Design review of a minibinder against an ArsR/SmtB family regulator

The target is a metalloregulator ArsR/SmtB family transcription factor from Hyphomicrobiales, possibly a single domain of the full protein.

Target sequence: MQMIFEALSSPVRRKILAYVAHHEMNAGDIAARFDMSKPSISQHLQLLEHAGLVASEKRGKFVYYKQVPDTLASTLTGFVQDVCPIGGPIRRESAELARKAKAGEADKPAE

The starting design was a helical minibinder of 76 residues: SREAKRRLAELIFQLVRWFVEDAEEWIREGEVELAKSTAKAILELLSKLPPISEYLARYIEEYRELVEKIRRIASR

This is the structural model for those sequences.
Amino acid sequence: MQMIFEALSSPVRRKILAYVAHHEMNAGDIAARFDMSKPSISQHLQLLEHAGLVASEKRGKFVYYKQVPDTLASTLTGFVQDVCPIGGPIRRESAELARKAKAGEADKPAE
Amino acid sequence: SREAKRRLAELIFQLVRWFVEDAEEWIREGEVELAKSTAKAILELLSKLPPISEYLARYIEEYRELVEKIRRIASR
């Protein structure tokens, strides 16, 4: 979730997502739409790919990028269930187990 | 919990604000189709998420204005 939010904090990356919503584009195609170098655009694409928002495929000598459908919706929904779902395990559970195993780490907020 | 739902709602609110500002700027730049397709994608995203407006408290009116802007852009 934090990775996705950091990826989306950039106007450049948000516009890249919009460009590749319905079309596959290589880094050169994308760079031509911006006043930026191809290495700079590639760096943004790597951040988007690491967040799971785009996927890449090598076709000949070029790498093409497209949006991964529903990644943002799925991640946001999963984040609610991971952090504090009404009926399921959460990342707080992992912290609780660590706290129980190491009696004396009582500085964690109750809420 | 209510706190976790409020935090999620605030994050969704921030995302919506970013994309509305982008779409408005893209329209000013002449990229109306990019703005329209993005607005439609945001409406689809919101339809897949749990309702958040009850957790936005003082931001509820700003959020509703943003959603109305999104709908208007999507229907251009």
């Amino acid at each position: 979730m934090q990775m996705i939010f950091e990826a989306l904090s950039s106007p450049v990356r948000r516009k890249i997502l919009a460009y590749v919503a319905h079309h596959e584009m290589n880094a050169g195609d994308i760079a031509a739409r911006f006043d930026m170098s191809k290495p700079s655009i590639s760096q943004h694409l790597q951040l988007l790919e690491h967040a799971g928002l785009v996927a890449s495929e090598k076709r000949g000598k070029f790498v093409y990028y497209k949006q991964v459908p529903d990644t943002l919706a799925s991640t946001l929904t999963g984040f609610v269930q991971d952090v504090c779902p009404i009926g399921g395990p959460i990342r707080r559970e992992s912290a609780e187990l660590a706290r129980k195993a190491k009696a004396g780490e009582a500085d964690k907020p109750a809420e | 919990s209510r706190e976790a739902k409020r935090r999620l709602a605030e994050l969704i609110f921030q995302l919506v604000r970013w994309f509305v500002e982008d779409a408005e700027e893209w329209i000013r730049e002449g990229e109306v189709e990019l703005a329209k397709s993005t607005a439609k994608a945001i409406l689809e995203l919101l339809s897949k998420l749990p309702p958040i407006s009850e957790y936005l408290a003082r931001y509820i009116e700003e959020y509703r204005e943003l959603v109305e802007k999104i709908r208007r852009i999507a229907s251009r």

The site was largely helical. It included a hydrophobic stretch formed by target F5, L8, L72, L76, V80 and V83, and a more polar region where target R14 and K15 lay near A18 and Y19. Every structure and binding effect described here was computed, not measured. Edits refer to binder positions, and each trial was compared with the parent sequence, meaning the best design up to that point.

Trial 1. I42L, in helix 2, had an essentially neutral predicted effect. Neither isoleucine nor leucine kept a lasting contact with the target, so swapping these similar hydrophobic side chains probably left the binding surface much as it was. The starting design remained the parent sequence.

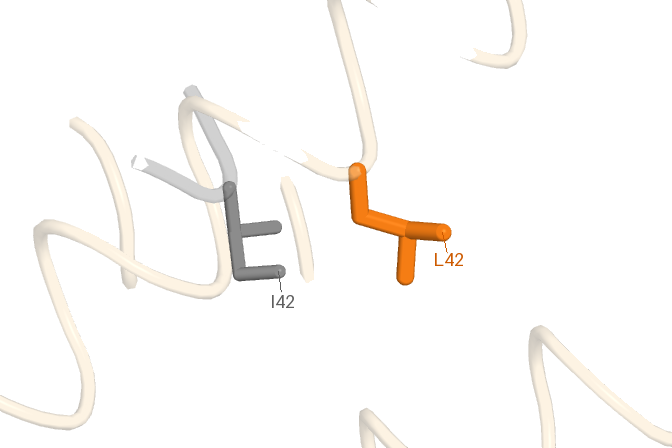
I42L with the old side chain in gray and the new one in orange; target residues, blue in these close-ups, are too distant to appear here. These views use one predicted model apiece and draw its polar contacts as dashes; the text follows the consensus of the predictions, so the two can differ.

Trial 2. For K5R/L8A/D22S/L49N, the predicted effect was positive. In helix 1, R5 reached target V83 and C84, where lysine had made no stable contact. Position 8 moved from target V80 to F79 and V83, and S22 replaced the salt bridge to target R14 with a hydrogen bond. In the loop, N49 only grazed target A73 and T77, whereas leucine had rested against L76. As the binder shifted, its I12 met target F79, its F19 met target L8, and its W18 gained a backbone hydrogen bond with target R14. Binder K48 lost its contact with target A73 and its salt bridge to D70. The smaller alanine may have let helix 1 settle more closely, but no edit was tested alone. All four were carried forward.

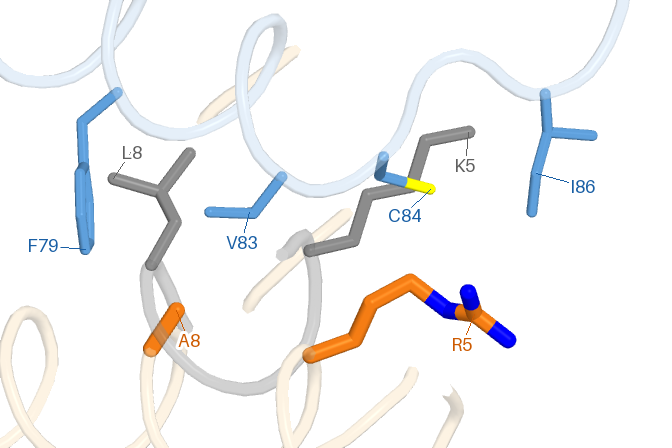
L8A and K5R near target F79, V83, C84 and I86, with the old binder superimposed on the new pose.

Trial 3. S22P/E31F/A41L/L45I had a strongly negative predicted effect. The variant could not be placed reliably on the target, so only the old contacts offered clues. S22 had hydrogen-bonded to target R14, and the loop residue E31 had paired with target K15 and Y19. In helix 2, A41 had touched target P109 and A110, and L45 had lain against L72, A73 and P109. Proline could have distorted helix 1, and phenylalanine could not supply the glutamate's polar bonds, though the individual costs were unknown. The edits were dropped.

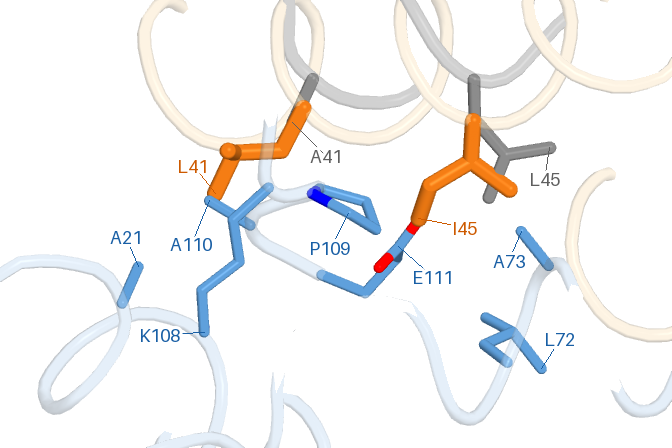
L45I and A41L superimposed on the earlier design's pose, near target A21, L72, A73, P109 and A110.

Trial 4. The predicted effect of S37G/P51V was positive. In helix 2, serine had only brushed target H22 and A110, and glycine made no persistent contact. In helix 3, proline had skimmed target V80, while valine sat against T77 in a shifted pose. Better packing or a more accommodating backbone at position 51 may have helped, but the contribution of G37 was not separated from it. Both edits entered the parent sequence.

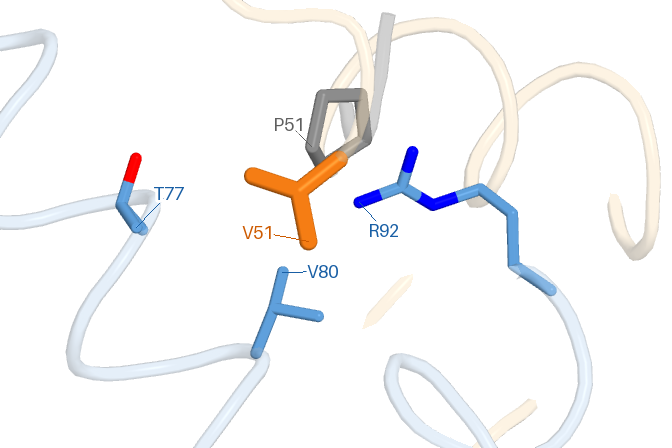
P51V beside target T77, V80 and R92.

Trial 5. R5V/W18Y gave a large negative predicted effect. Both edits lay in helix 1. V5 kept target V83 but no longer reached C84. Y18 retained target L8, S9 and R14, including the backbone hydrogen bond, but lost F5. The binder moved, separating its A8, I12 and Y55 from target V83, F79 and V80, respectively. New contacts from binder L45, K48 and N49, including a restored salt bridge from K48 to target D70, did not compensate. The smaller side chains plausibly covered too little of the hydrophobic surface, although either edit could have dominated. Neither was kept.

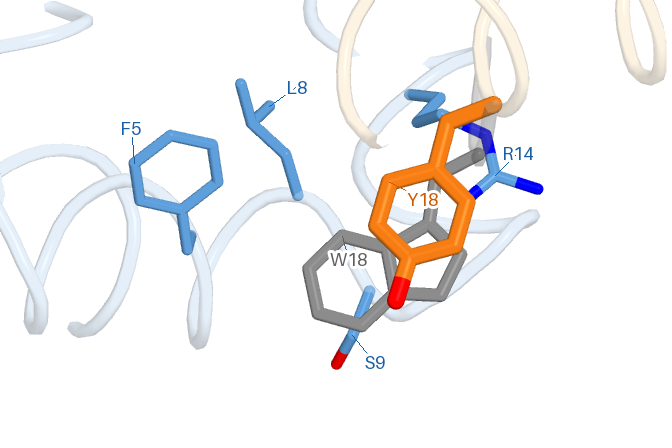
W18Y among target F5, L8, S9 and R14.

Trial 6. With R5W/I12Y/L15V/E31W, the predicted effect was sharply negative. In the altered pose, W5 covered target V80 as well as V83 and C84, but Y12 lost the hold that isoleucine had on L76 and F79. V15 faced target L72 and L76 instead of F5 and L8. W31 lay against target K15, Y19 and F34, without the glutamate's salt bridge or hydrogen bond. Binder A8, L45 and I52 also lost contacts, while others formed. The added aromatic bulk seemed a poor substitute for aliphatic fit and charge pairing, and the parent sequence stayed unchanged.

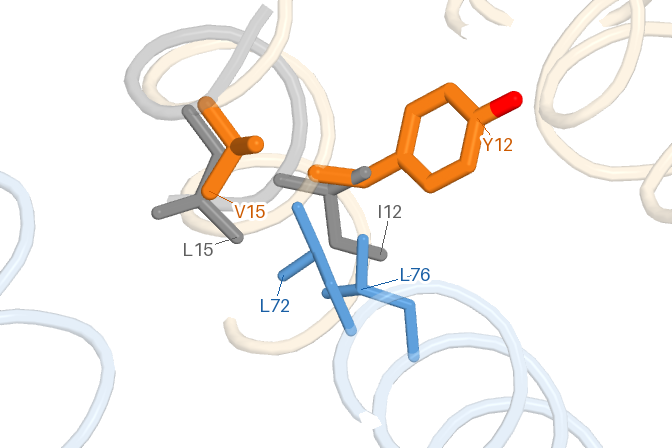
L15V and I12Y near target L72 and L76, with the old binder superimposed on the new pose.

Trial 7. W18E/S22W was strongly negative in its predicted effect, and no dependable bound arrangement emerged. W18 had spanned target F5, L8, S9 and R14, while S22, one helical turn along, had hydrogen-bonded to R14. Glutamate would have put a charge against a partly hydrophobic patch, and tryptophan may have crowded the space that serine occupied. These remained inferences from the old pose, and both edits were discarded.

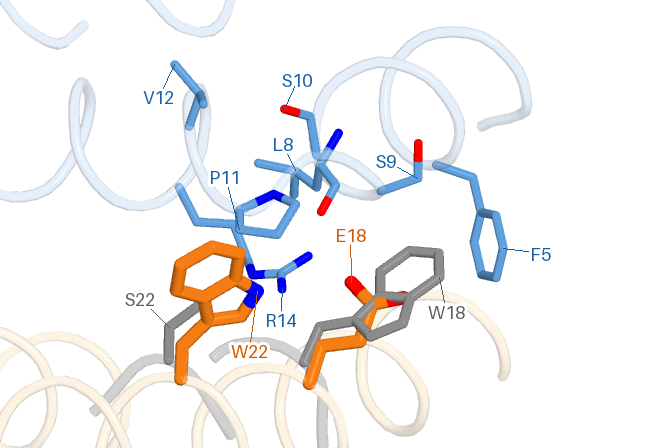
W18E and S22W superimposed on the earlier design's pose, near target F5, L8, S9, P11 and R14.

Trial 8. L34K produced a large negative predicted effect on its own. This helix 2 leucine had nestled against target K15, A18 and Y19, and with lysine the complex could not be modelled with confidence. The likely cause was the loss of compact hydrophobic packing together with a new positive charge beside target K15. Leucine was retained.

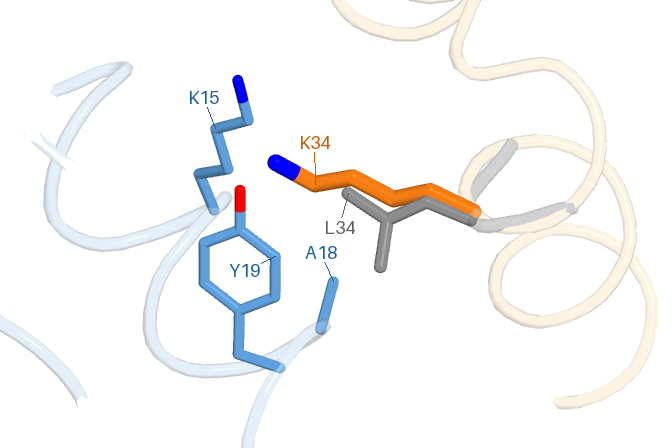
L34K superimposed on the earlier design's pose, beside target K15, A18 and Y19.

Trial 9. For L34F/V51I, the predicted effect was negative. F34 still touched target A18 and Y19 but lost K15, and binder E31 lost its hydrogen bond to target Y19. I51 extended from target T77 to V80 and Q81, yet the pair still fell short of the parent sequence and was set aside. Taken with L34K, this suggested that position 34 needed a particular shape as well as hydrophobicity, though a cost from I51 could not be excluded.

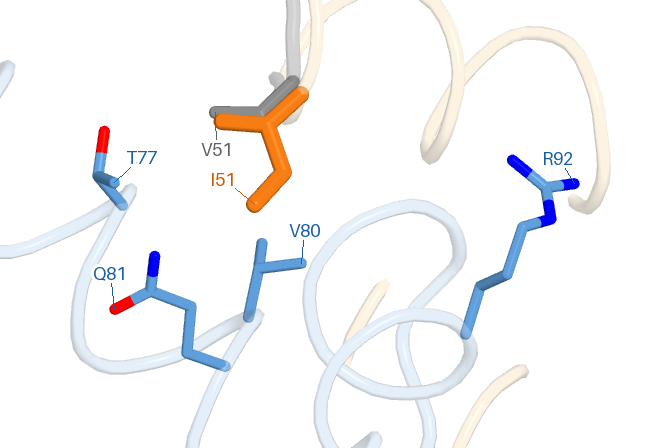
V51I near target T77, V80, Q81 and R92.

Trial 10. E54R left the predicted binding about the same. Neither side chain at this helix 3 position engaged the target consistently, which probably explained why even a charge reversal mattered so little. The edit was not adopted.

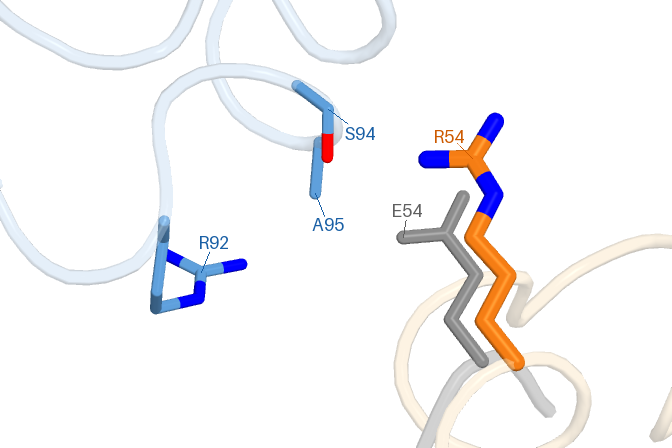
E54R with target R92, S94 and A95 nearby.

Trial 11. The predicted effect of V51Q was neutral. Glutamine preserved the contact with target T77 and added a hydrogen bond to it. The cost of taking a flexible polar side chain out of water may have offset that bond. Position 51 thus appeared to tolerate polarity, but valine stayed in the parent sequence.

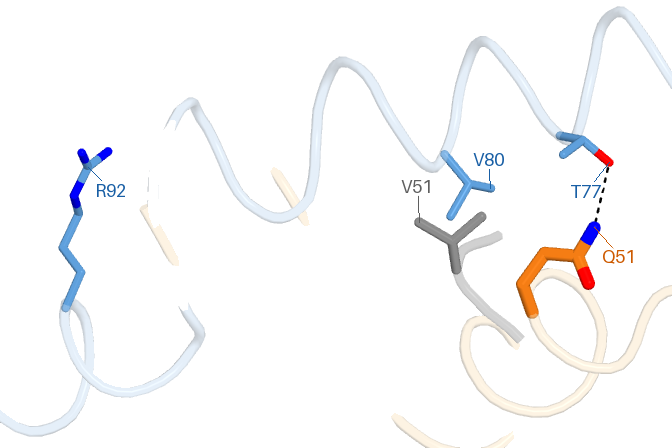
V51Q beside target T77, V80 and R92.

Trial 12. Y55F, in helix 3, had a positive predicted effect. Tyrosine had contacted target V80, and after a shift in pose phenylalanine lay against V83 and C84 as well. The two side chains differ only by a hydroxyl, so removing it probably let the ring sit more fully on this nonpolar patch without burying a polar group. The gain belonged to this edit alone, and it was carried forward.

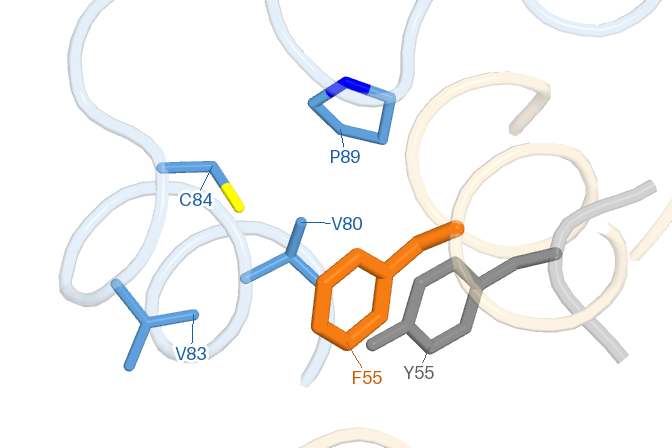
Y55F near target V80, V83, C84 and P89.

Trial 13. W26D/A41Y had a strongly negative predicted effect. In helix 1, W26 had covered target R14, K15 and A18, whereas aspartate offered only a salt bridge to K15. Y41 reached target L17, A21, Q67 and L72, where alanine had merely brushed E111. The binder shifted, bringing its E25 to target K15 and its T38 to target A18. However, binder E29 and E31 lost their salt bridges to target K15, and E31 its hydrogen bond to Y19. Losing the broad tryptophan surface, wedging in a tyrosine, or both may have disrupted this end of the interface. The pair was rejected.

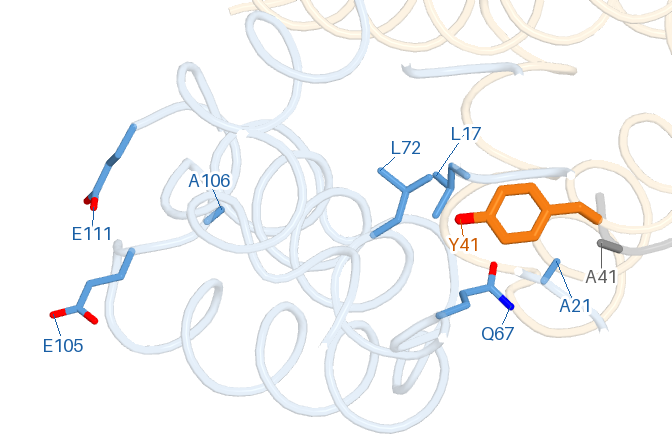
A41Y among target L17, A21, Q67 and L72.

Trial 14. E44D made no appreciable difference to the predicted binding. Glutamate had no regular target partner at this helix 2 position, and aspartate only grazed target A106. The edit preserved the charge at what seemed a peripheral spot, and it was not kept.

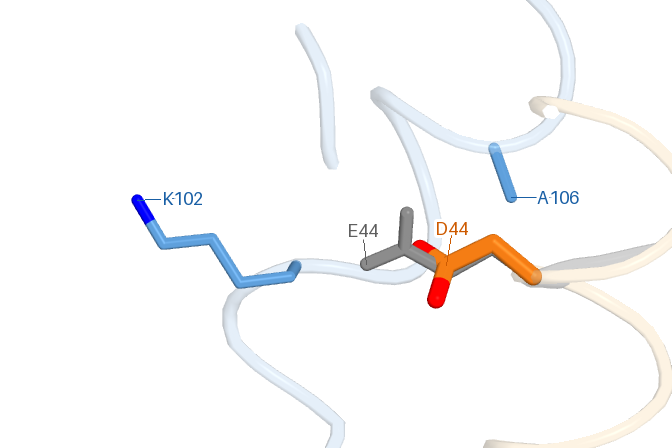
E44D near target K102 and A106, with the old binder superimposed on the new pose.

Trial 15. For I12W/E29I/K40S/L46F, the predicted effect was strongly negative. W12 kept target L76 but lost F79, and I29 scarcely reached target K15, with which glutamate had formed a salt bridge. Positions 40 and 46 in helix 2 had no sustained target contact before or after, so contacts could not reveal their part. The shifted pose also broke the contacts of binder Q14, E31 and F55 with target F5, Y19 and C84, respectively. As in trial 6, an aromatic at position 12 came with the loss of an acidic partner for target K15, leaving the two possible causes entangled. None of the edits was retained.

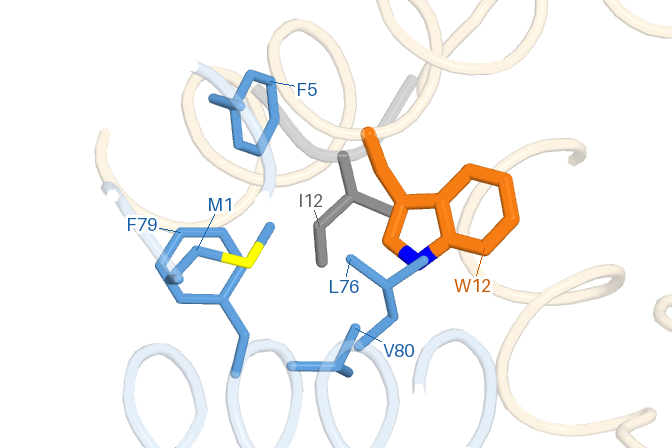
I12W near target M1, F5, L76, F79 and V80.

Trial 16. F19L, in helix 1, was about neutral in its predicted effect. Leucine kept target R14 but lost L8, and binder V51 slipped away from target V80 as the pose changed. Those contacts were apparently dispensable, perhaps because binder L15 and W18 also covered target L8. Phenylalanine remained.

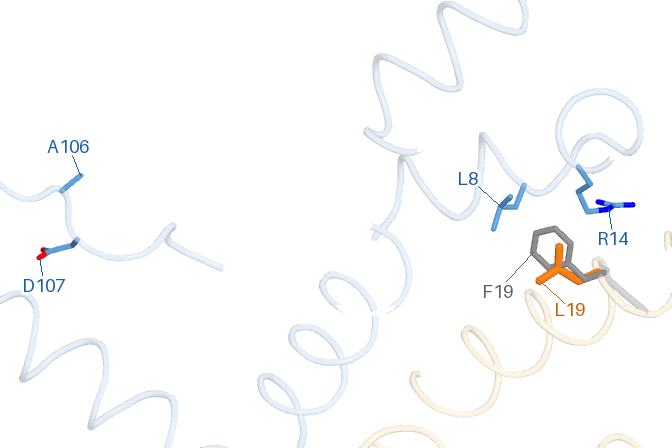
F19L near target L8, R14, A106 and D107.

The best design overall came from trial 12 and carried K5R/L8A/D22S/S37G/L49N/P51V/Y55F. Its predicted binding was far better than that of the starting design, and its interface was modelled with confidence.

Final sequence: SREARRRAAELIFQLVRWFVESAEEWIREGEVELAKGTAKAILELLSKNPVISEFLARYIEEYRELVEKIRRIASR

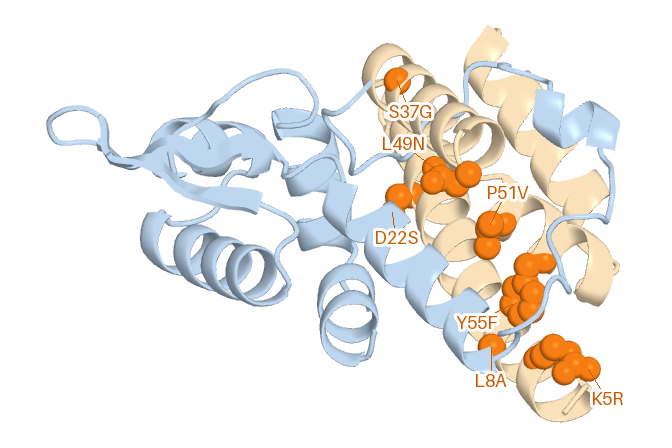
The whole final complex, with the target in pale blue, the binder in pale orange and the side chains that differ from the start as orange spheres.

The predictions favored a closely fitted hydrophobic face. Binder L11, L15 and the broad ring of W18 covered the region around target F5 and L8. A small A8 and aliphatic I12 met target F79, with I52 and L45 covering target L76 and L72. The long R5 side chain and the hydroxyl-free ring of F55 lay against target V83 and C84. Around target R14, K15, A18 and Y19, the favored arrangement was a small polar S22, a large aromatic W26 and a compact hydrophobic L34, with acidic E29 and E31 pairing with K15.

The clearest single-edit lessons were to prefer phenylalanine to tyrosine at binder position 55 and to avoid lysine at 34. Combined edits also argued, less directly, against shrinking W18 or W26, adding bulk at 12 or 41, putting proline or tryptophan at 22, and removing the acids at 29 and 31. The substitutions tested singly at 19, 42, 44, 51 and 54 were tolerated but brought no predicted gain.